Biochemist: A methionine set among charged side chains marks this largely helical site on the STPR domain-containing protein of Araneus ventricosus.

The target sequence is MQLTKKATADFQLWQKVARTEEQNNSLLTVMAQRGQKRRAEETEEQRNRGLSDMAQRSQERRAEENRRTKEWLIGQTRRAT

The starting minibinder, 91 residues long, is PSEREKRQMLVSLIVNYGQQMEALISKVTDEKYKSELTRYKDRAADNMIDTLKKFGSEKSFEESLKEIEELVEESKLVIEDEVKNWLKKNQ

Modelled complex:
């Protein structure tokens, strides 16, 4: 229930986007179909490599930035939340 | 809120995430890198949709909301960082 403090501005923004329930459901269906099609076309290597490398690079960049500014960091090595 | 309204809140979160990430990713003009970012975003969205499917039958609203919000936050940070870094190197 509680949104993170990082999401507060985004919460206010998305509340102003007016969509009907039917529009939301249609967009969700498109998203689900697109994801299924993309997964069916990807090799297992492509999917696993992309996820691991991207998350790791981002975590390393964020750790570097935090270290320089505040030296506060707990590495984010998690694959899930 | 009714169960239908709760579900629609979750749907809205997922749809908004998809549109926000697509807008960010659209700033990348390298087609291979754009495809990698899109694949990452689509996989995170699939996990959110999987959580939504379990709402009601296996998970409460609070559990589903927390899981979807965590997926949004984590993947958004990654995509924002990737796009920022790419723009820095290519502008």

How do they fit together?

Structural biologist: All structures and outcomes here are computed; none of these binders has been made or assayed. Binder helix 1 lies against the target's L28 and M31, helix 2 passes R38 and L51, and helix 3 meets that methionine, M54, along with S58 and R61. Each candidate modifies the incumbent, the best design so far, and is compared with it.

Biochemist: What does E36→L do in helix 2?

Structural biologist: It is expected to hurt, so it is dropped. The glutamate only grazes the target's M54, yet with leucine the binder cannot be placed reliably. So faint a contact does not explain the loss.

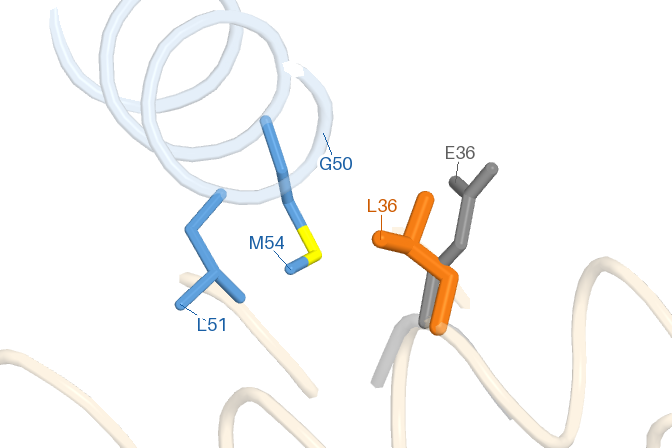
E36→L beside target G50, L51 and M54, with the old side chain gray, the new one orange and target residues blue. Dashes in these pictures mark polar contacts in a single prediction; a bond that most other predictions lack is treated as absent in the text.

Biochemist: And Q19→L, R43→Y, L77→E and V78→I together?

Structural biologist: This candidate is predicted to bind more tightly and becomes the incumbent. Y43 keeps the arginine's packing against target R47 and L51, adds R38 and E42, and hydrogen-bonds to E42. E77 forms a salt bridge with target R62, which leucine hardly reached. L19 trades a hydrogen bond to target R19 for packing, while I78 keeps valine's partners. Less positive charge plausibly suits this arginine-rich surface, though no substitution can be credited alone.

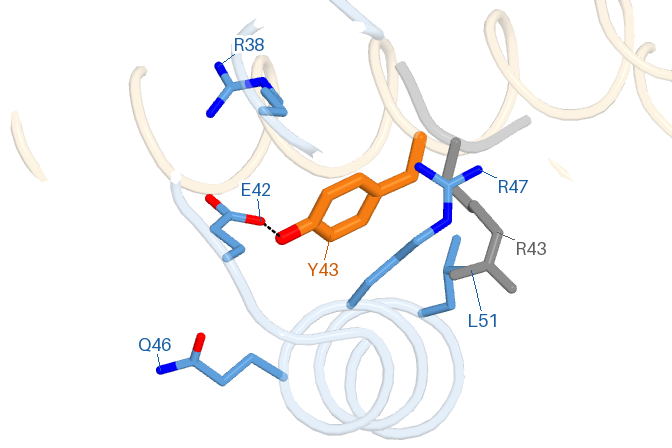
R43→Y among target R38, E42, Q46, R47 and L51.

Biochemist: How about I14→M, G18→A, L19→M and E36→Y?

Structural biologist: That scores far below the incumbent, with no dependable binding mode. Tyrosine removes the salt bridge E36 now makes with target R57, and the changes at 14 and 18 may crowd target M31. Their effects cannot be separated.

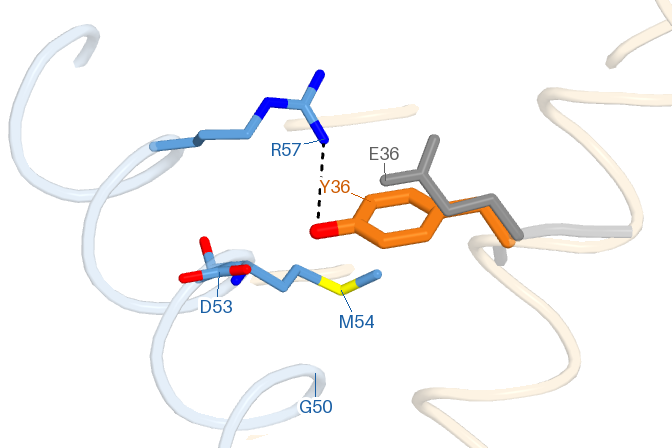
E36→Y near target G50, D53, M54 and R57.

Biochemist: What about E36→D alone?

Structural biologist: It is predicted to bind more weakly. Aspartate keeps the charge but is one carbon shorter, losing the bridge to target R57 and most contact with M54. Binder R39 and D46 lose salt bridges too. Reach appears to matter as well as charge.

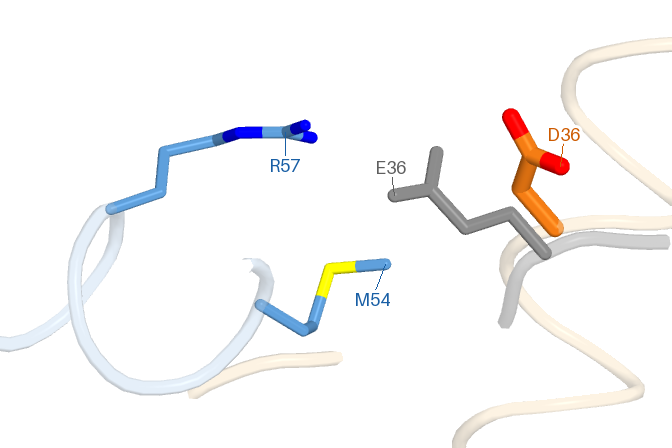
E36→D with target M54 and R57.

Biochemist: What happens with R4→I, V15→I, R39→K and A45→L?

Structural biologist: They are expected to hurt badly. I15 and L45 gain packing on target M31, but binder I14 loses its hold on L28 and M31. The arginines' salt bridges to target E21 and E42 also disappear, and the added bulk apparently cannot compensate.

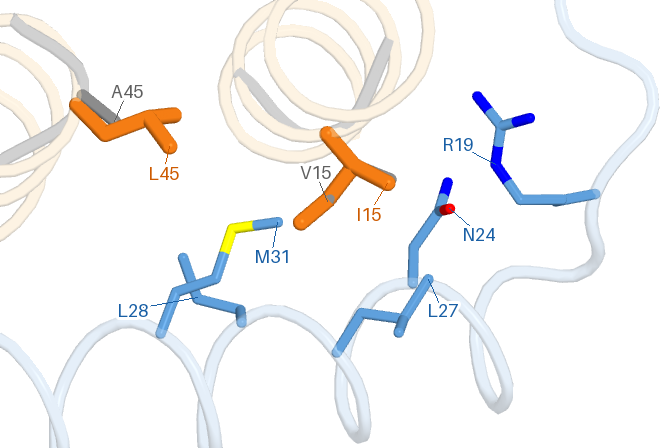
V15→I and A45→L near target N24, L28 and M31, with the old binder overlaid on the new pose.

Biochemist: And A44→I, in helix 2?

Structural biologist: It scores above the incumbent and is carried forward. Alanine scarcely reaches target L51, whereas isoleucine rests against it, probably filling spare room with hydrophobic surface. Binder D46 also gains a salt bridge to target R38.

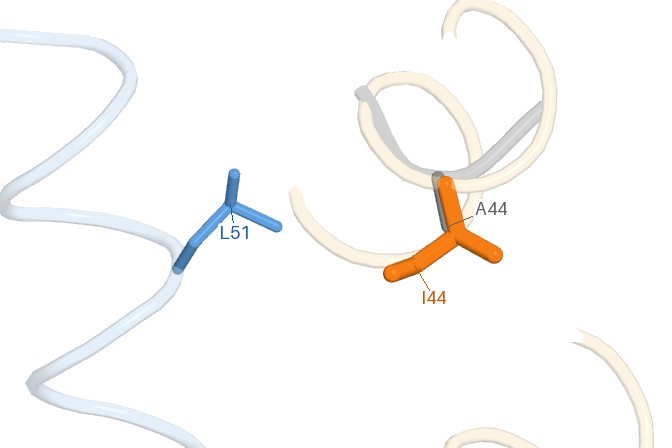
A44→I beside target L51.

Biochemist: Where do R4→H, I14→L, Y33→D and I49→W land?

Structural biologist: About level with the incumbent, which stays. H4 replaces a salt bridge to target E21 with a hydrogen bond and packing. L14 picks up target M31 as position 49 lets it go, and D33 gives up only a glancing contact with target R57. These exchanges may cancel.

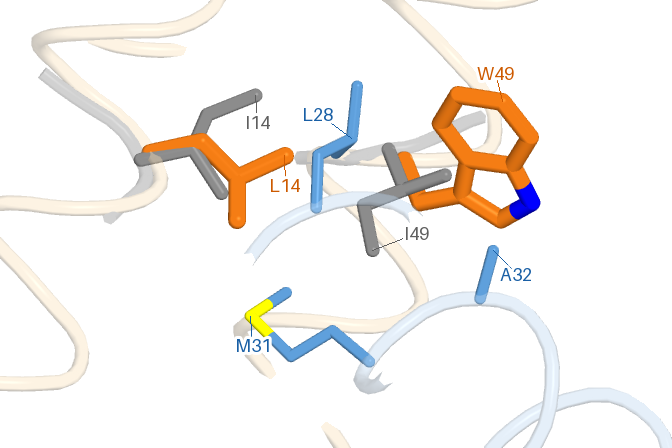
I49→W and I14→L with target L28, M31 and A32.

Biochemist: What of V11→L, G18→V, Y33→Q and I78→L?

Structural biologist: Predicted binding is much weaker, and no convincing complex emerges. In the incumbent, V11 sits against target N24 and L28, and I78 against A55 and S58. Larger or differently branched side chains may fit poorly, but the culprit is unclear.

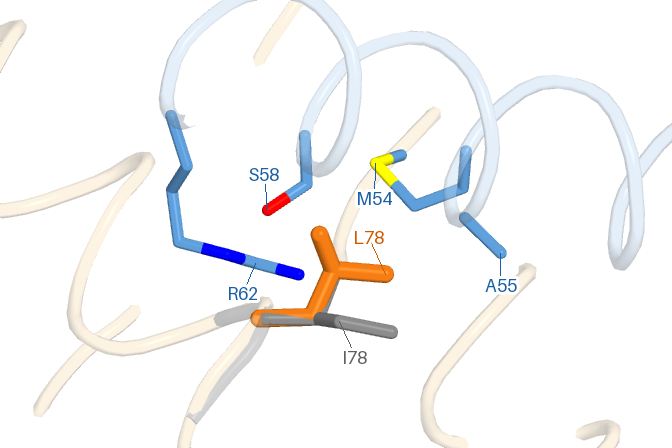
I78→L overlaid on the earlier pose, near target M54, A55, S58 and R62.

Biochemist: How does E82→F fare in helix 3?

Structural biologist: It scores far below the incumbent. Glutamate touches target M54 and pairs with both R57 and R61. Phenylalanine cannot form those salt bridges, which may be why this candidate finds no reliable placement.

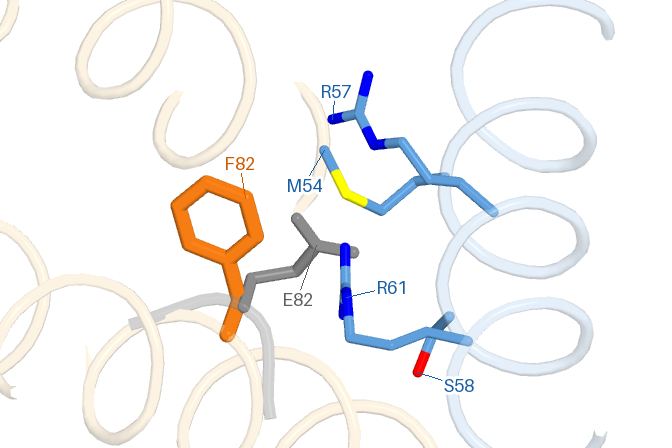
E82→F superimposed on the earlier pose, with target M54, R57, S58 and R61.

Biochemist: And the combination D46→A, N47→D, E82→F and N85→A?

Structural biologist: It is expected to help, and all four enter the incumbent. A46 gives up a bridge to target R38, while D47 turns a hydrogen bond with target R47 into salt bridges with its R39 and R47. F82 lies against target M54, R57 and S58, and A85 still touches R61. Binder I44 loses its packing on L51. Since phenylalanine alone is heavily penalized, its effect evidently depends on its companions; perhaps the repositioned acid anchors the binder enough for the ring to settle.

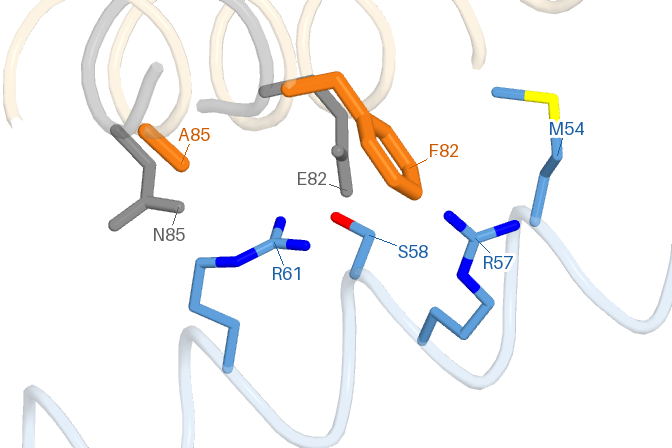
E82→F and N85→A with target M54, R57, S58 and R61.

Biochemist: What follows from Y43→R, D50→Q, I78→Q and D81→S?

Structural biologist: The candidate is predicted to bind far more weakly, and its orientation is uncertain. It removes the acids paired with target R39 and R61, puts a positive charge back near R38 and R47, and makes a packing residue polar. Any of these could contribute.

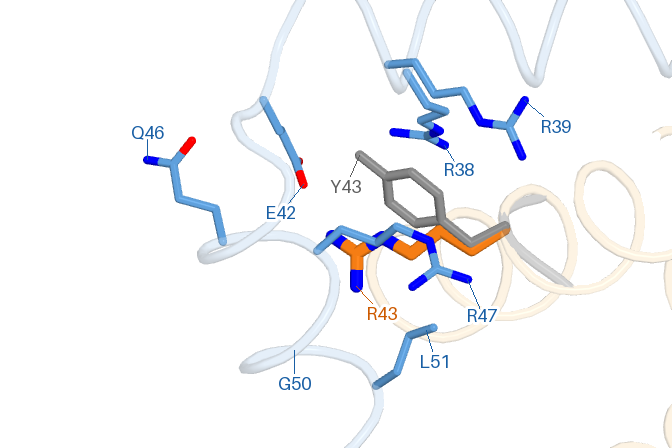
Y43→R overlaid on the earlier pose, among target R38, E42, R47 and L51.

Biochemist: What about R4→Y, E36→W, R39→E and L52→W?

Structural biologist: This set scores far lower, without a well-defined complex. The partners of target E21, R57 and E42 are all replaced, and the new E39 could repel E42. Tryptophan may also be too large where binder L52 meets target L28.

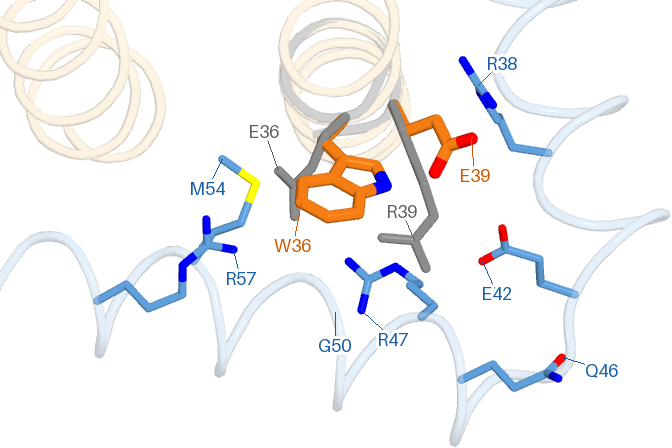
R39→E and E36→W placed on the earlier pose, near target R38, E42, M54 and R57.

Biochemist: And S12→L, S35→N, T38→D and Y40→A?

Structural biologist: They are expected to hurt considerably. The first three positions only skim the target, but binder Y40 covers its L51 and M54. Alanine hardly reaches L51, and binder Y43 loses that contact too. Removing the ring is the likeliest cause, though it is not isolated.

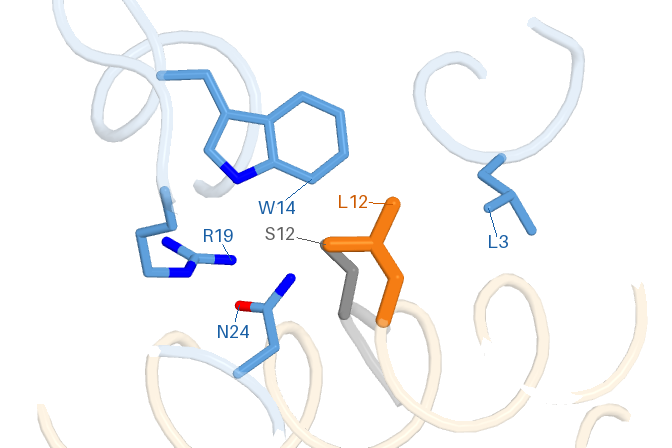
S12→L near target L3, W14, R19 and N24.

Biochemist: What does I78→Q do by itself?

Structural biologist: It is predicted to bind much more weakly. Isoleucine sits on target A55 and S58; with glutamine the binder shifts, and position 78 meets target K70 and I74 instead. Binder Y40 comes off L51. The original patch seems to need a nonpolar partner.

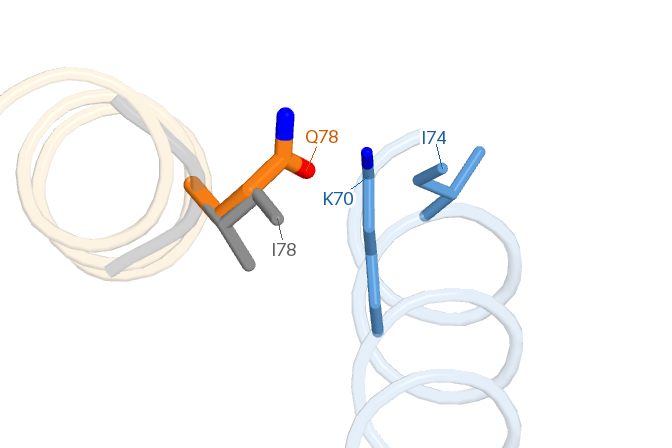
I78→Q with target K70 and I74, the old binder overlaid on the new pose.

Biochemist: How do Q8→M, T38→V, L52→F and A85→Q compare?

Structural biologist: They score far below the incumbent, yielding no trustworthy arrangement. Methionine cannot reproduce Q8's hydrogen bond to target N25, while positions 52 and 85 grow bulkier where they met target L28 and R61. This candidate cannot distinguish those effects.

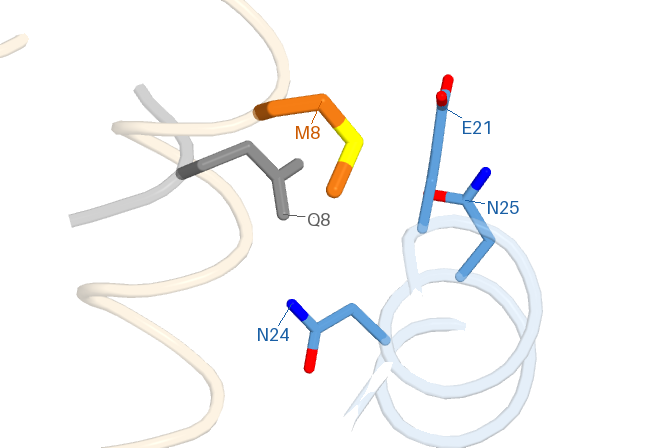
Q8→M beside target E21, N24 and N25.

Biochemist: And Q8→M on its own?

Structural biologist: It is expected to hurt greatly, again leaving the placement unresolved. Glutamine rests on target E21 and hydrogen-bonds to N25. Methionine is similar in size but lacks the amide, suggesting that this polar contact helps position helix 1.

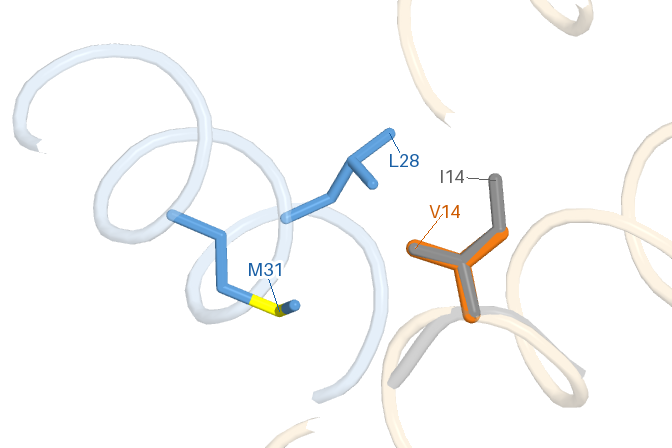
I14→V beside target L28 and M31.

Biochemist: Taking I14→V together with Y33→F, E36→D and K88→R, the candidate that falls between those two, what is the outcome?

Structural biologist: It scores below the incumbent. V14 keeps target L28 and M31, F33 still brushes R57, and R88 gains a salt bridge to E65. However, D36 loses the bridge to target R57, and binder D81 lets go of S58. The shorter acid is a plausible cause, given its earlier result alone. Like Q8→M, this set is discarded.

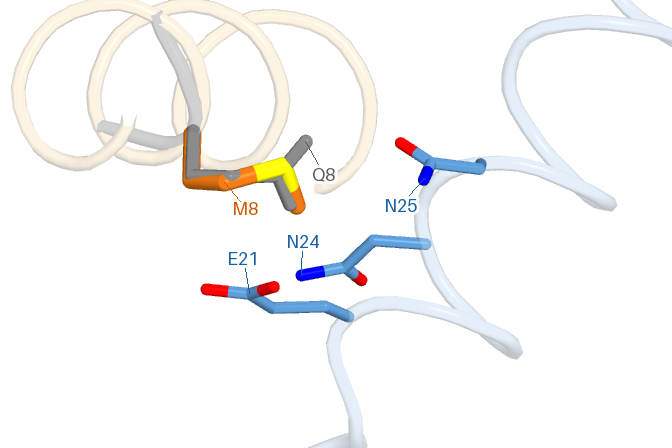
Q8→M overlaid on the earlier pose, with target E21, N24 and N25.

Biochemist: What comes of Q8→E, L19→W, D81→E and F82→Y?

Structural biologist: Much weaker binding is predicted, with no clear docking geometry. E8 would put an acid beside target E21, and the longer E81 could disturb aspartate's bonds to S58 and R61. W19 and Y82 add bulk near target R19 and M54, respectively. The blame cannot be apportioned.

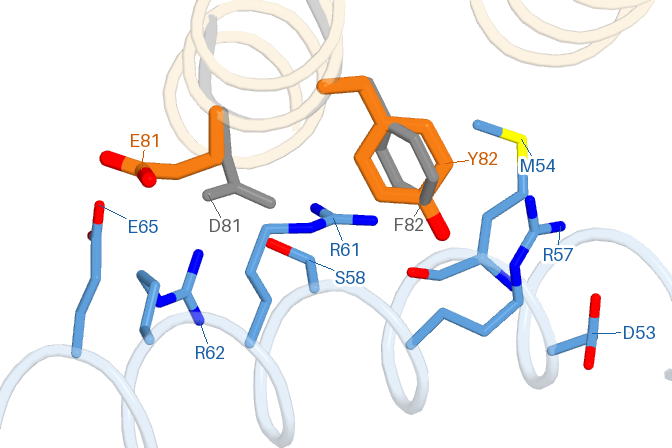
F82→Y and D81→E superimposed on the earlier pose, near target M54, R57, S58, R61 and E65.

Biochemist: And K76→A, in helix 3?

Structural biologist: It scores far below the incumbent. Lysine has no lasting contact with the target, yet with alanine the binder moves, bringing A76 against target F11 and losing packing on L51 and S58. The original contacts do not explain this.

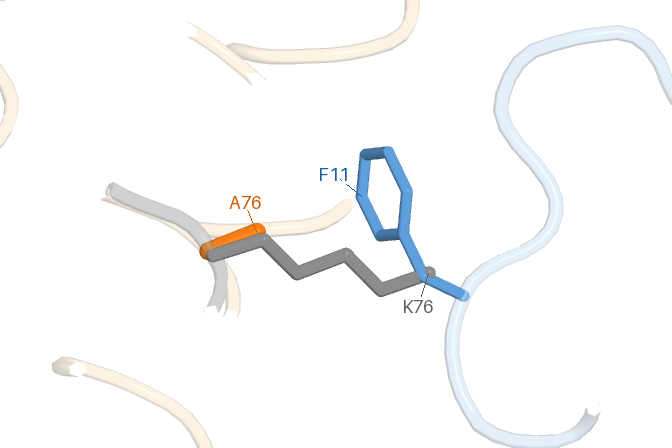
K76→A beside target F11, with the old binder overlaid on the new pose.

Biochemist: Which design is best overall?

Structural biologist: The one carrying Q19→L, R43→Y, A44→I, D46→A, N47→D, L77→E, V78→I, E82→F and N85→A. It scores far above the start, and its interface is confidently predicted.

Its sequence is PSEREKRQMLVSLIVNYGLQMEALISKVTDEKYKSELTRYKDYIAADMIDTLKKFGSEKSFEESLKEIEELVEESKEIIEDFVKAWLKKNQ

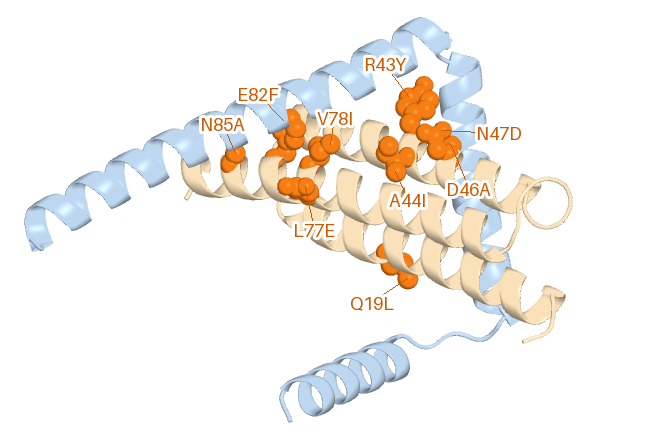
The final complex, with the target pale blue, the binder pale orange and side chains that differ from the start as orange spheres.

Biochemist: So what does this target want from a binder?

Structural biologist: The predictions favor nonpolar packing bordered by well-placed acids. Binder V11, I14, V15, I49 and L52 cover the patch around target L28. Tyrosines at 40 and 43 meet target L51, with isoleucine preferred over alanine at 44, and I78 covers target A55 and S58.

Acids at binder positions 36, 42, 47, 50, 77 and 81 pair with the target's arginines, and position 36 does best with glutamate's reach. Binder R4 and R39 answer target E21 and E42, while Q8 offers an amide to N25. Phenylalanine at 82 is favored only alongside its accompanying substitutions.

The clearest things to avoid are methionine at 8, leucine or aspartate at 36, glutamine at 78 and, for unexplained reasons, alanine at 76. Grouped substitutions also argue, less directly, against removing the Y40 ring or stripping away several salt bridges at once.